# Tuning a nanobody against an ArsR-family regulator

The target is an ArsR-family transcriptional regulator from Actinomycetes: MSASAGLSPAATRDTQDLAKVLRVIADPVRLQLIALLADAPDQEACVCDLVEGTGLTQPTISHHLKKIHEVGLLDRERRGVWVYYRLRDGAMDAVAQQFSALGRPGA

The starting binder is a 116-residue nanobody: QVQLQESGGGLVQAGGSLRLSCAASGNVNPRITFGWYRQAPGKEREFVAGIRPGGTGYADSVKGRFTISRDNAKNTVYLQMNSLKPEDTAVYYCAAWGGRLGGQYWGQGTQVTVSS

Co-folded model of the target and the binder:
């Protein structure tokens, strides 16, 4: 957050982008999926494994993964007939850094 | 990056069997997804079979006749083809997805010809 009287367009866009990410991950299922991906080998899993691991339906899992992917936290790849999602390296750390920066004086 | 080399193709009578091999080298690990594709003359390349750590998948046209397997110690994927039909005639390609490093890799193909 800028300390100036007139906030710059860049500072405004940064908070809008962060808010979008935070709104997406403020969901217990989505946090569970992120945690499952983080604990998986190479931080990736196919949709089918996540269905089995959560007991939720495939449309439900796919919906949540799409939302998390849309805000830049996951990579998506089709491998043959399977769709894989991977937690991007450093993605959660980047969100944490942006969040922490809000509580500090302007740069 | 991954290099793939197919072998085991040839001429076989209808009803016969063949076993294709795909030797993988380079940056290979046990979690890589592999697949077999085929392309008949004048047709688009089509999926045949795939294998990943959690299981296998098959095109409907080959279910019950073809079996995909892998030997992680040899970094080799196999396609056992039984009850072959003339419509199985095609160039068979091995494919791999490099996982974390990304990329899709293809072999040069091996010809399978099934005579009536």

The site spans strands and loops of the target, plus a bit of helix. From the binder's CDR1 loop, R31 meets target P41 and D42, and T33 rests against R79 and W82. In CDR2, R52 reaches target C46, D49, W82 and Y84. Framework F47 covers target V81, while CDR3 contacts R78 through G80, along with D42, R86 and D89.

Numbering is sequential along each chain, with no antibody scheme. All structures and outcomes here are computed, not measured in an assay. Each design is made from the best one so far, called the reference.

## 1. W97->Y

Can the W97->Y variant out-bind the reference in the prediction?

Result: No, it roughly ties, and W97 stays. Tryptophan lies against target R79 and G80 and hydrogen-bonds to the R78 backbone. Tyrosine keeps the R79 contact and bonds to the G80 backbone instead, so another aromatic ring seems able to serve here.

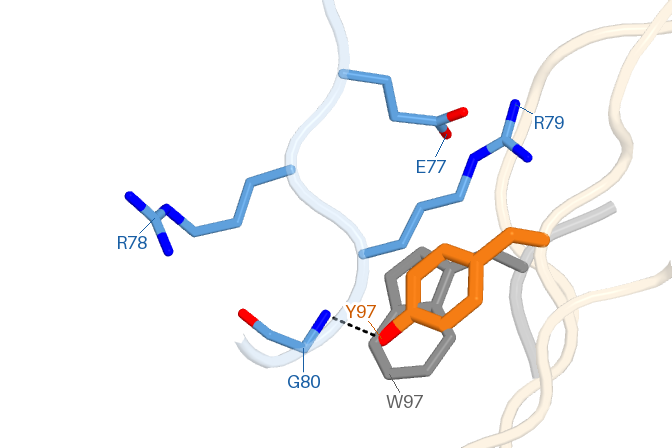
W97->Y, with the old side chain in gray, the new one in orange, and target E77, R78, R79 and G80 in blue. Here and below, any dashes link polar atoms that lie close in one sampled model; the text counts only contacts that most of the models share.

## 2. G50->S + G57->Y

Relative to the reference, is G50->S + G57->Y predicted to bind more tightly or more loosely?

Result: Much more loosely. Both CDR2 glycines graze target W82, and the variant has no reliable placement on the target. Added side chains may crowd that ring, though either mutation could be responsible.

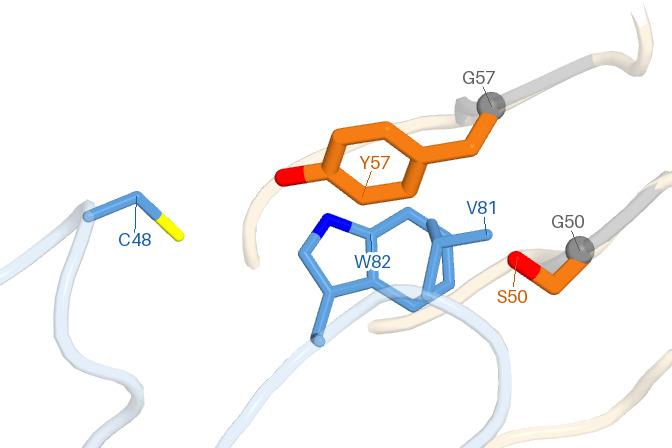
G50->S + G57->Y, laid onto the reference pose, with target C48, V81 and W82.

## 3. G50->N + G55->Y

What is the impact of G50->N + G55->Y on predicted binding strength?

Result: It decreases sharply. G55, like G50, only brushes target W82, and replacing both leaves the binding geometry uncertain. Glycine fits tight spaces and unusual backbone turns, and either property could matter.

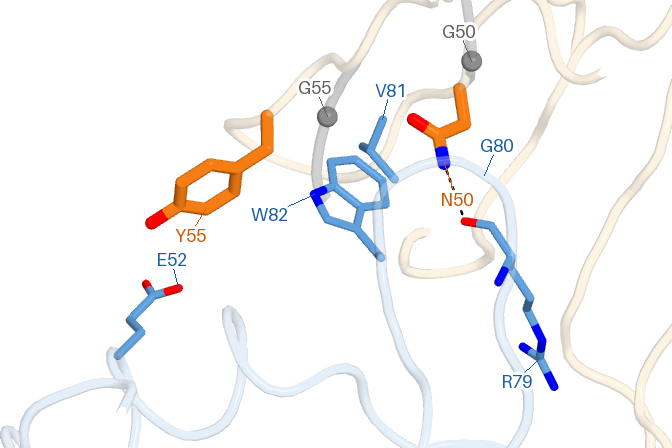
G50->N + G55->Y near target R79, G80, V81 and W82.

## 4. R100->Q

Would R100->Q be a gain or a loss for modelled binding?

Result: Neither one, so R100 stays. Arginine forms a salt bridge with target D89 and a hydrogen bond to the D42 backbone. Neutral glutamine loses the bridge but still bonds to D42, suggesting that this charge is dispensable.

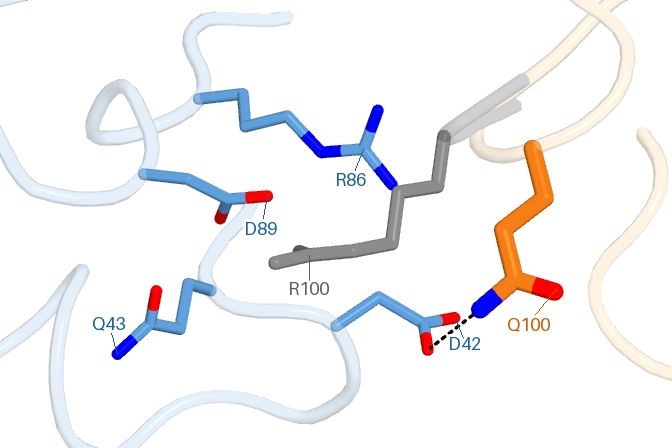
R100->Q with target D42, Q43, R86 and D89.

## 5. R52->S

Is the R52->S version expected to be a better binder than the reference?

Result: No, it's a far poorer one. Arginine stretches across target C46, W82 and Y84 and pairs its charge with D49. With serine, no dependable pose emerges, probably because a short, neutral side chain supplies neither the packing nor the salt bridge.

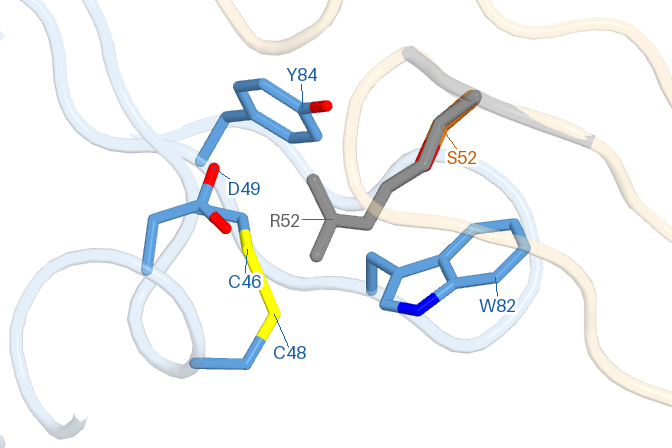
R52->S, laid onto the reference pose, with target C46, D49, W82 and Y84.

## 6. R31->M + G55->P

Judge R31->M + G55->P: does predicted binding drop?

Result: Yes, it drops, and the pose becomes uncertain. Methionine cannot reproduce R31's salt bridge to target D42, while proline restricts the binder's backbone beside target W82. The two effects cannot be separated here.

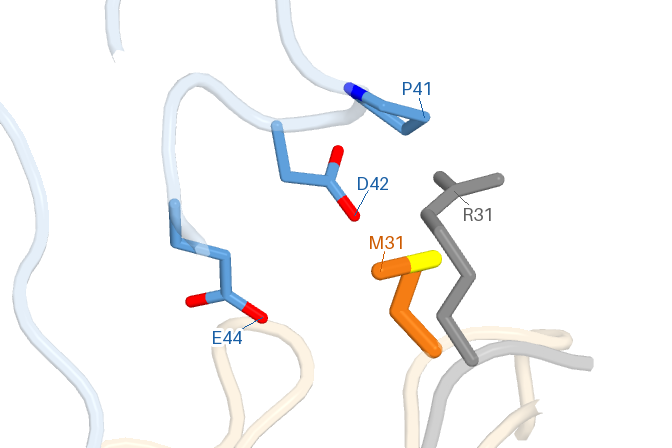
R31->M, laid onto the reference pose, with target P41, D42 and E44.

## 7. R52->K + W97->N

Can R52->K + W97->N out-bind the reference in the prediction?

Result: No, it falls far short, with no trustworthy pose. Lysine keeps a charge for target D49 but lacks arginine's flat tip, which suits rings like target W82. Asparagine removes the aromatic surface against target R79 and G80. Either loss might be decisive.

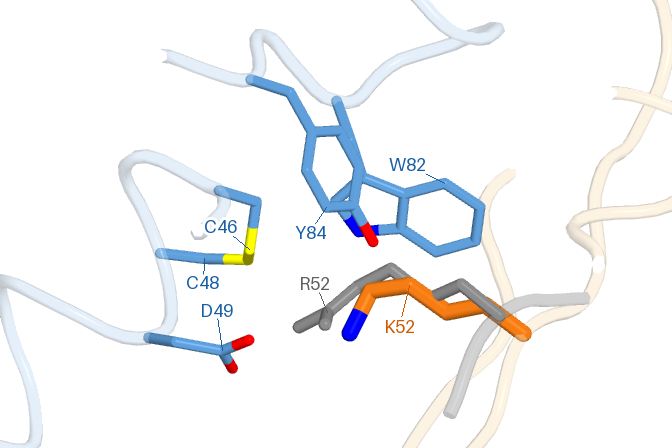
R52->K beside target C46, D49, W82 and Y84.

## 8. G50->S + R100->L

Would G50->S + R100->L be a gain or a loss for computed binding?

Result: A large loss, and the nanobody's placement is unresolved. Leucine cannot pair with target D89, and serine adds bulk near target W82. Since design 4 tolerates losing that charge, suspicion falls on S50, although leucine is not cleared.

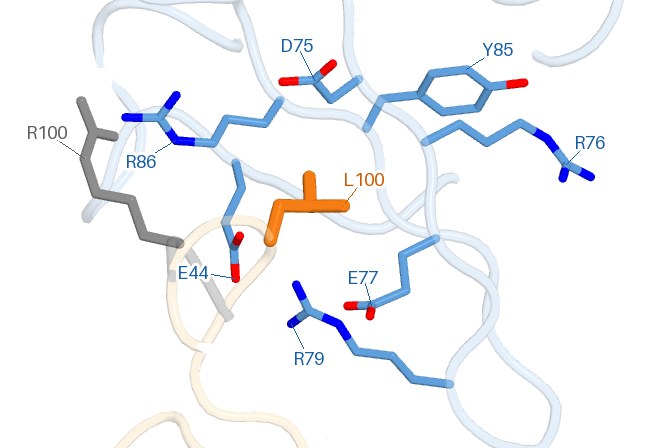
R100->L with target E44, D75, E77, R79 and R86.

## 9. G99->P

Is the G99->P version predicted to be a better binder than the reference?

Result: Yes, it's better, and it becomes the reference. Glycine's backbone hydrogen bond to target R86 gives way to a proline ring resting on target D42. Proline may also stiffen CDR3 in a shape that suits the site.

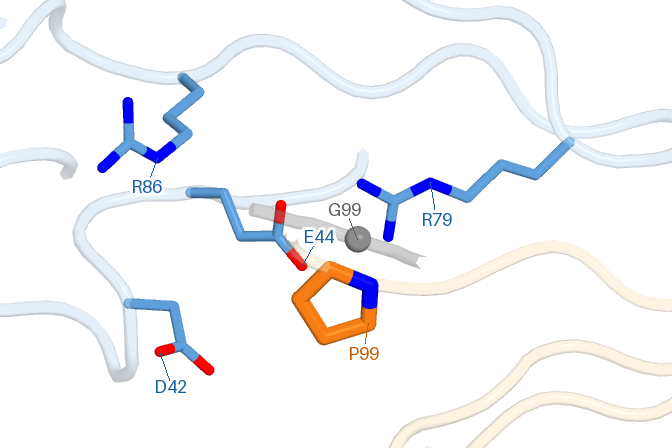
G99->P with target D42, E44, R79 and R86.

## 10. T33->S + R52->N

Judge T33->S + R52->N: does modelled binding drop?

Result: Yes, it drops steeply, leaving no convincing pose. Serine removes a methyl group near target R79 and W82. Asparagine lacks the length and charge with which R52 engages target C46, D49, W82 and Y84. Given design 5, position 52 is the likelier cause.

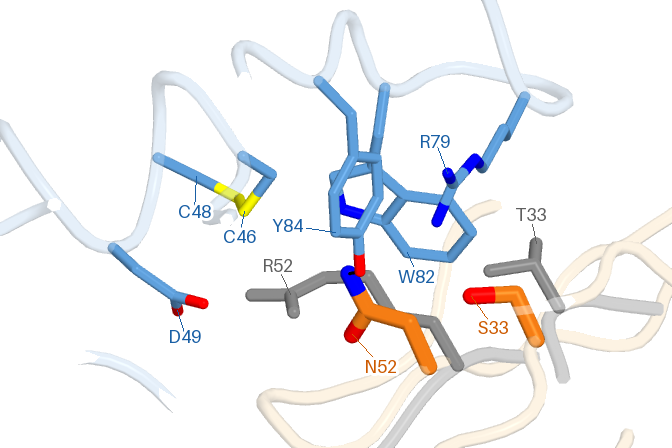
T33->S + R52->N with target C46, D49, R79, W82 and Y84.

## 11. T33->P + P99->G

Is T33->P + P99->G expected to out-bind the reference?

Result: No, it falls far short and cannot be placed reliably. Restoring G99 undoes the earlier gain and removes the ring against target D42. Proline at 33 may also distort the backbone where threonine meets target R79 and W82.

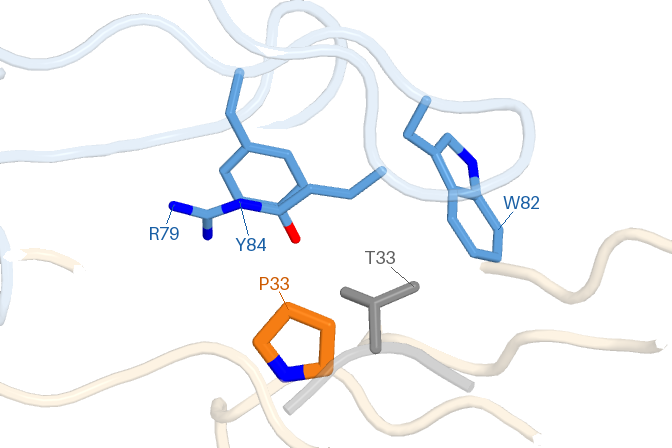
T33->P beside target R79, W82 and Y84.

## 12. P53->W

Is P53->W a tighter or a looser binder in the prediction?

Result: Much looser. Proline only skims target Y84, and tryptophan finds no consistent partner despite its size. Binder W97 also loses its contact with target G80. Proline's value may lie in shaping the loop next to R52.

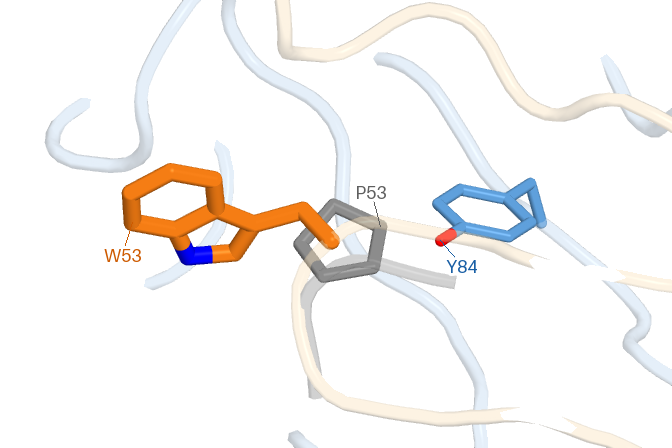
P53->W with target Y84.

## 13. G50->K

How does G50->K affect computed binding strength?

Result: It decreases greatly, and no clear pose remains. A long, charged side chain replaces a glycine that just reaches target W82. This mutation isolates position 50 and suggests there is little room there.

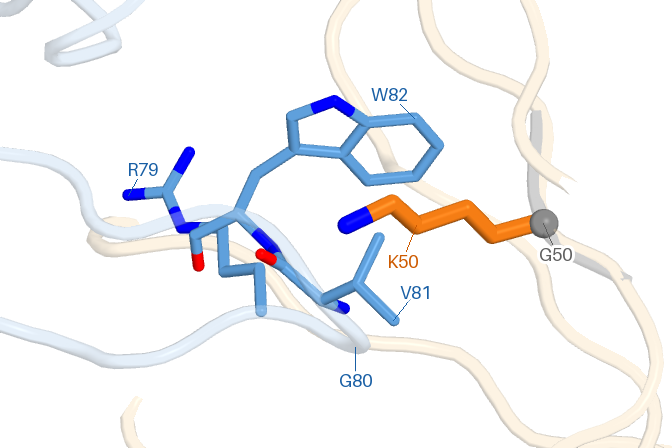
G50->K, laid onto the reference pose, with target R79, G80, V81 and W82.

## 14. R31->Q + G98->E

Would R31->Q + G98->E be a gain or a loss for predicted binding?

Result: Neither one, so the reference stands. Glutamine stays against target P41 but gives up R31's current salt bridges to D42 and E44. Glutamate only grazes target E77 and R79. Binder R100 trades a salt bridge to target D42 for packing on D42 and R86 and a backbone hydrogen bond to E44, so gains and losses may cancel.

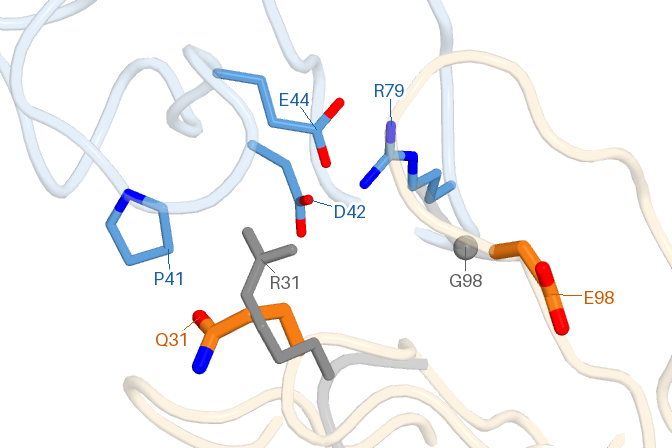
R31->Q + G98->E with target P41, D42, E44 and R79.

## 15. T33->V + G57->A

Is the T33->V + G57->A version expected to bind better than the reference?

Result: Yes, it's better, and both mutations carry forward. Valine swaps threonine's hydroxyl for a methyl, keeping target R79 and W82 and adding Y84. Alanine turns a glancing contact with W82 into packing.

Small nonpolar groups plausibly suit this aromatic patch, though neither mutation is tested alone. The gain comes even as binder R52 stops packing on target Y84, P99 leaves target D42, and R100 loses its salt bridge there.

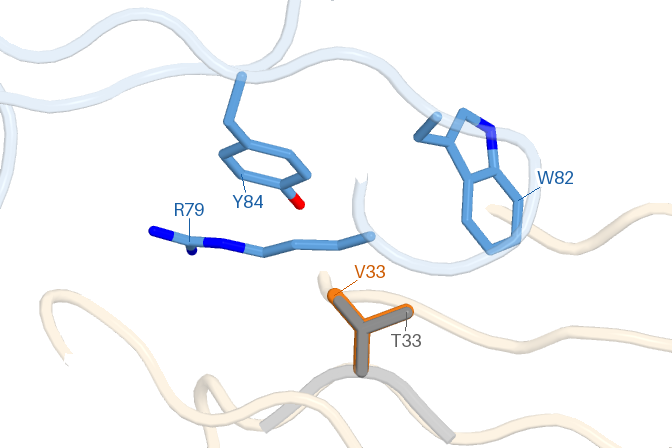
T33->V with target R79, W82 and Y84.

## 16. G98->L

Judge G98->L: does predicted binding drop?

Result: No, it climbs, making this the reference. Leucine itself hardly reaches target E77 and R79, but binder L101 now settles against target D75 and E77, while R31 loses its salt bridge to target E44. The benefit looks indirect, perhaps through a repositioned CDR3.

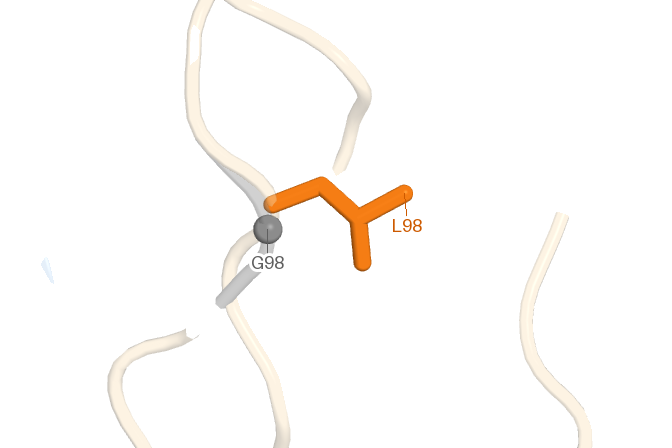
A close-up of G98->L, with no target residue near enough to draw.

## 17. R52->N + L101->P

Can R52->N + L101->P out-bind the reference in the prediction?

Result: No, it falls short. Asparagine keeps target W82 and hydrogen-bonds to Y84, but loses C46 and the D49 salt bridge. Proline gives up leucine's contacts with target D75 and E77, and neighbouring R100 lets go of target D42 and E44. Both mutations plausibly contribute.

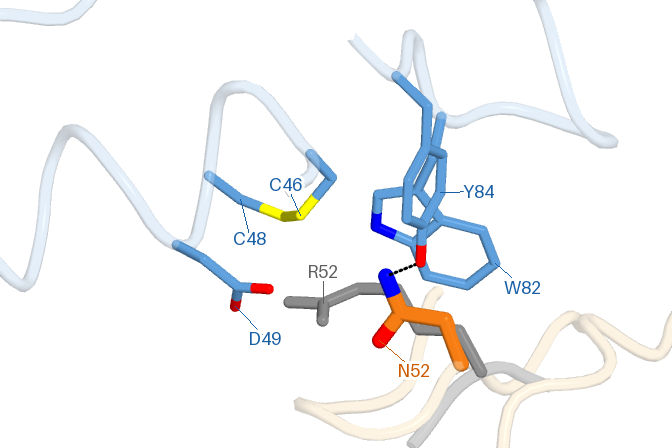
R52->N with target C46, D49, W82 and Y84.

## 18. W97->A

Relative to the reference, is W97->A modelled as a tighter or a looser binder?

Result: Far looser. Alanine still touches target R79 but no longer G80. Binder R100 and L101 gain backbone hydrogen bonds to target E77 while losing contacts with D42, E44 and D75. The large ring appears both to cover the target and to position CDR3.

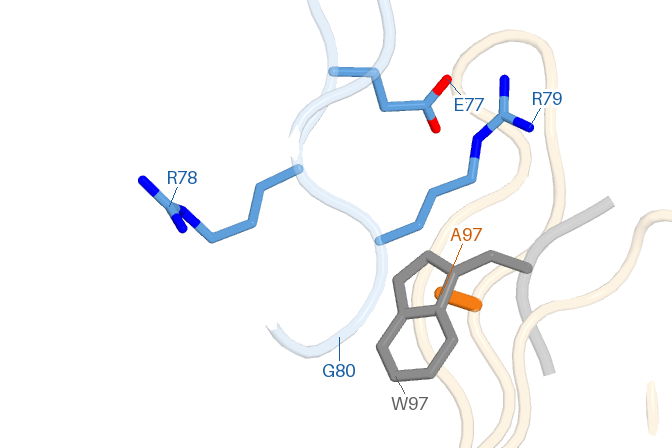
W97->A with target E77, R78, R79 and G80.

## 19. R31->K + G50->A

What does R31->K + G50->A do to predicted binding strength?

Result: It decreases. Lysine leaves target P41 but forms salt bridges with D42 and E44, and alanine presses against target W82. These local contacts don't explain the loss. CDR3 changes might: R100 loses its hold on target D42 and E44, and L101 trades target D75 for a backbone hydrogen bond to E77.

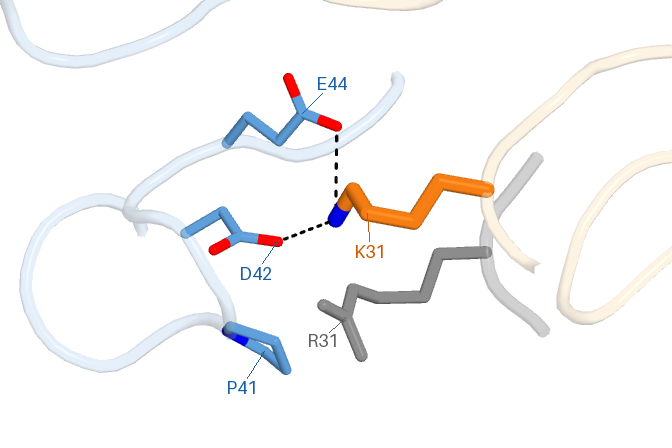
R31->K with target P41, D42 and E44.

## What this target wants

Design 16 is the overall best, carrying T33->V + G57->A + G98->L + G99->P, and is predicted to bind far better than the start, with a confidently modelled interface.

Its sequence is: QVQLQESGGGLVQAGGSLRLSCAASGNVNPRIVFGWYRQAPGKEREFVAGIRPGGTAYADSVKGRFTISRDNAKNTVYLQMNSLKPEDTAVYYCAAWLPRLGGQYWGQGTQVTVSS

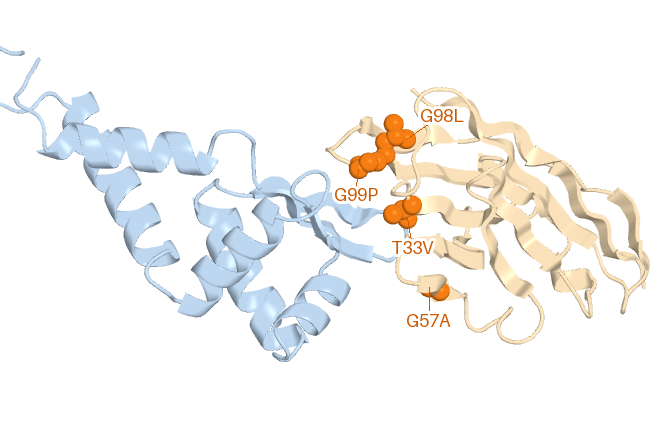
The final complex, with the target in pale blue, the binder in pale orange, and side chains that differ from the start as orange spheres.

The predictions favor a close fit around target W82 and Y84. Arginine at binder position 52 combines packing with a salt bridge to target D49, and every design replacing it does worse. Small, nonpolar V33 and A57 help as a pair. Framework F47 covers target V81, though its importance is untested.

In CDR3, they favor an aromatic residue at 97 against target R79 and G80, followed by L98 and P99, which probably help shape the loop. R100 then reaches target D42, E44, R86 and D89, and L101 lies on D75 and E77. Charge seems less important at binder positions 31 and 100, since designs with glutamine at either roughly tie.

The predictions argue against a tiny side chain at 97, tryptophan in place of P53, and replacing R52 or G50. Keeping G55 also looks prudent, although it is only ever changed alongside another mutation.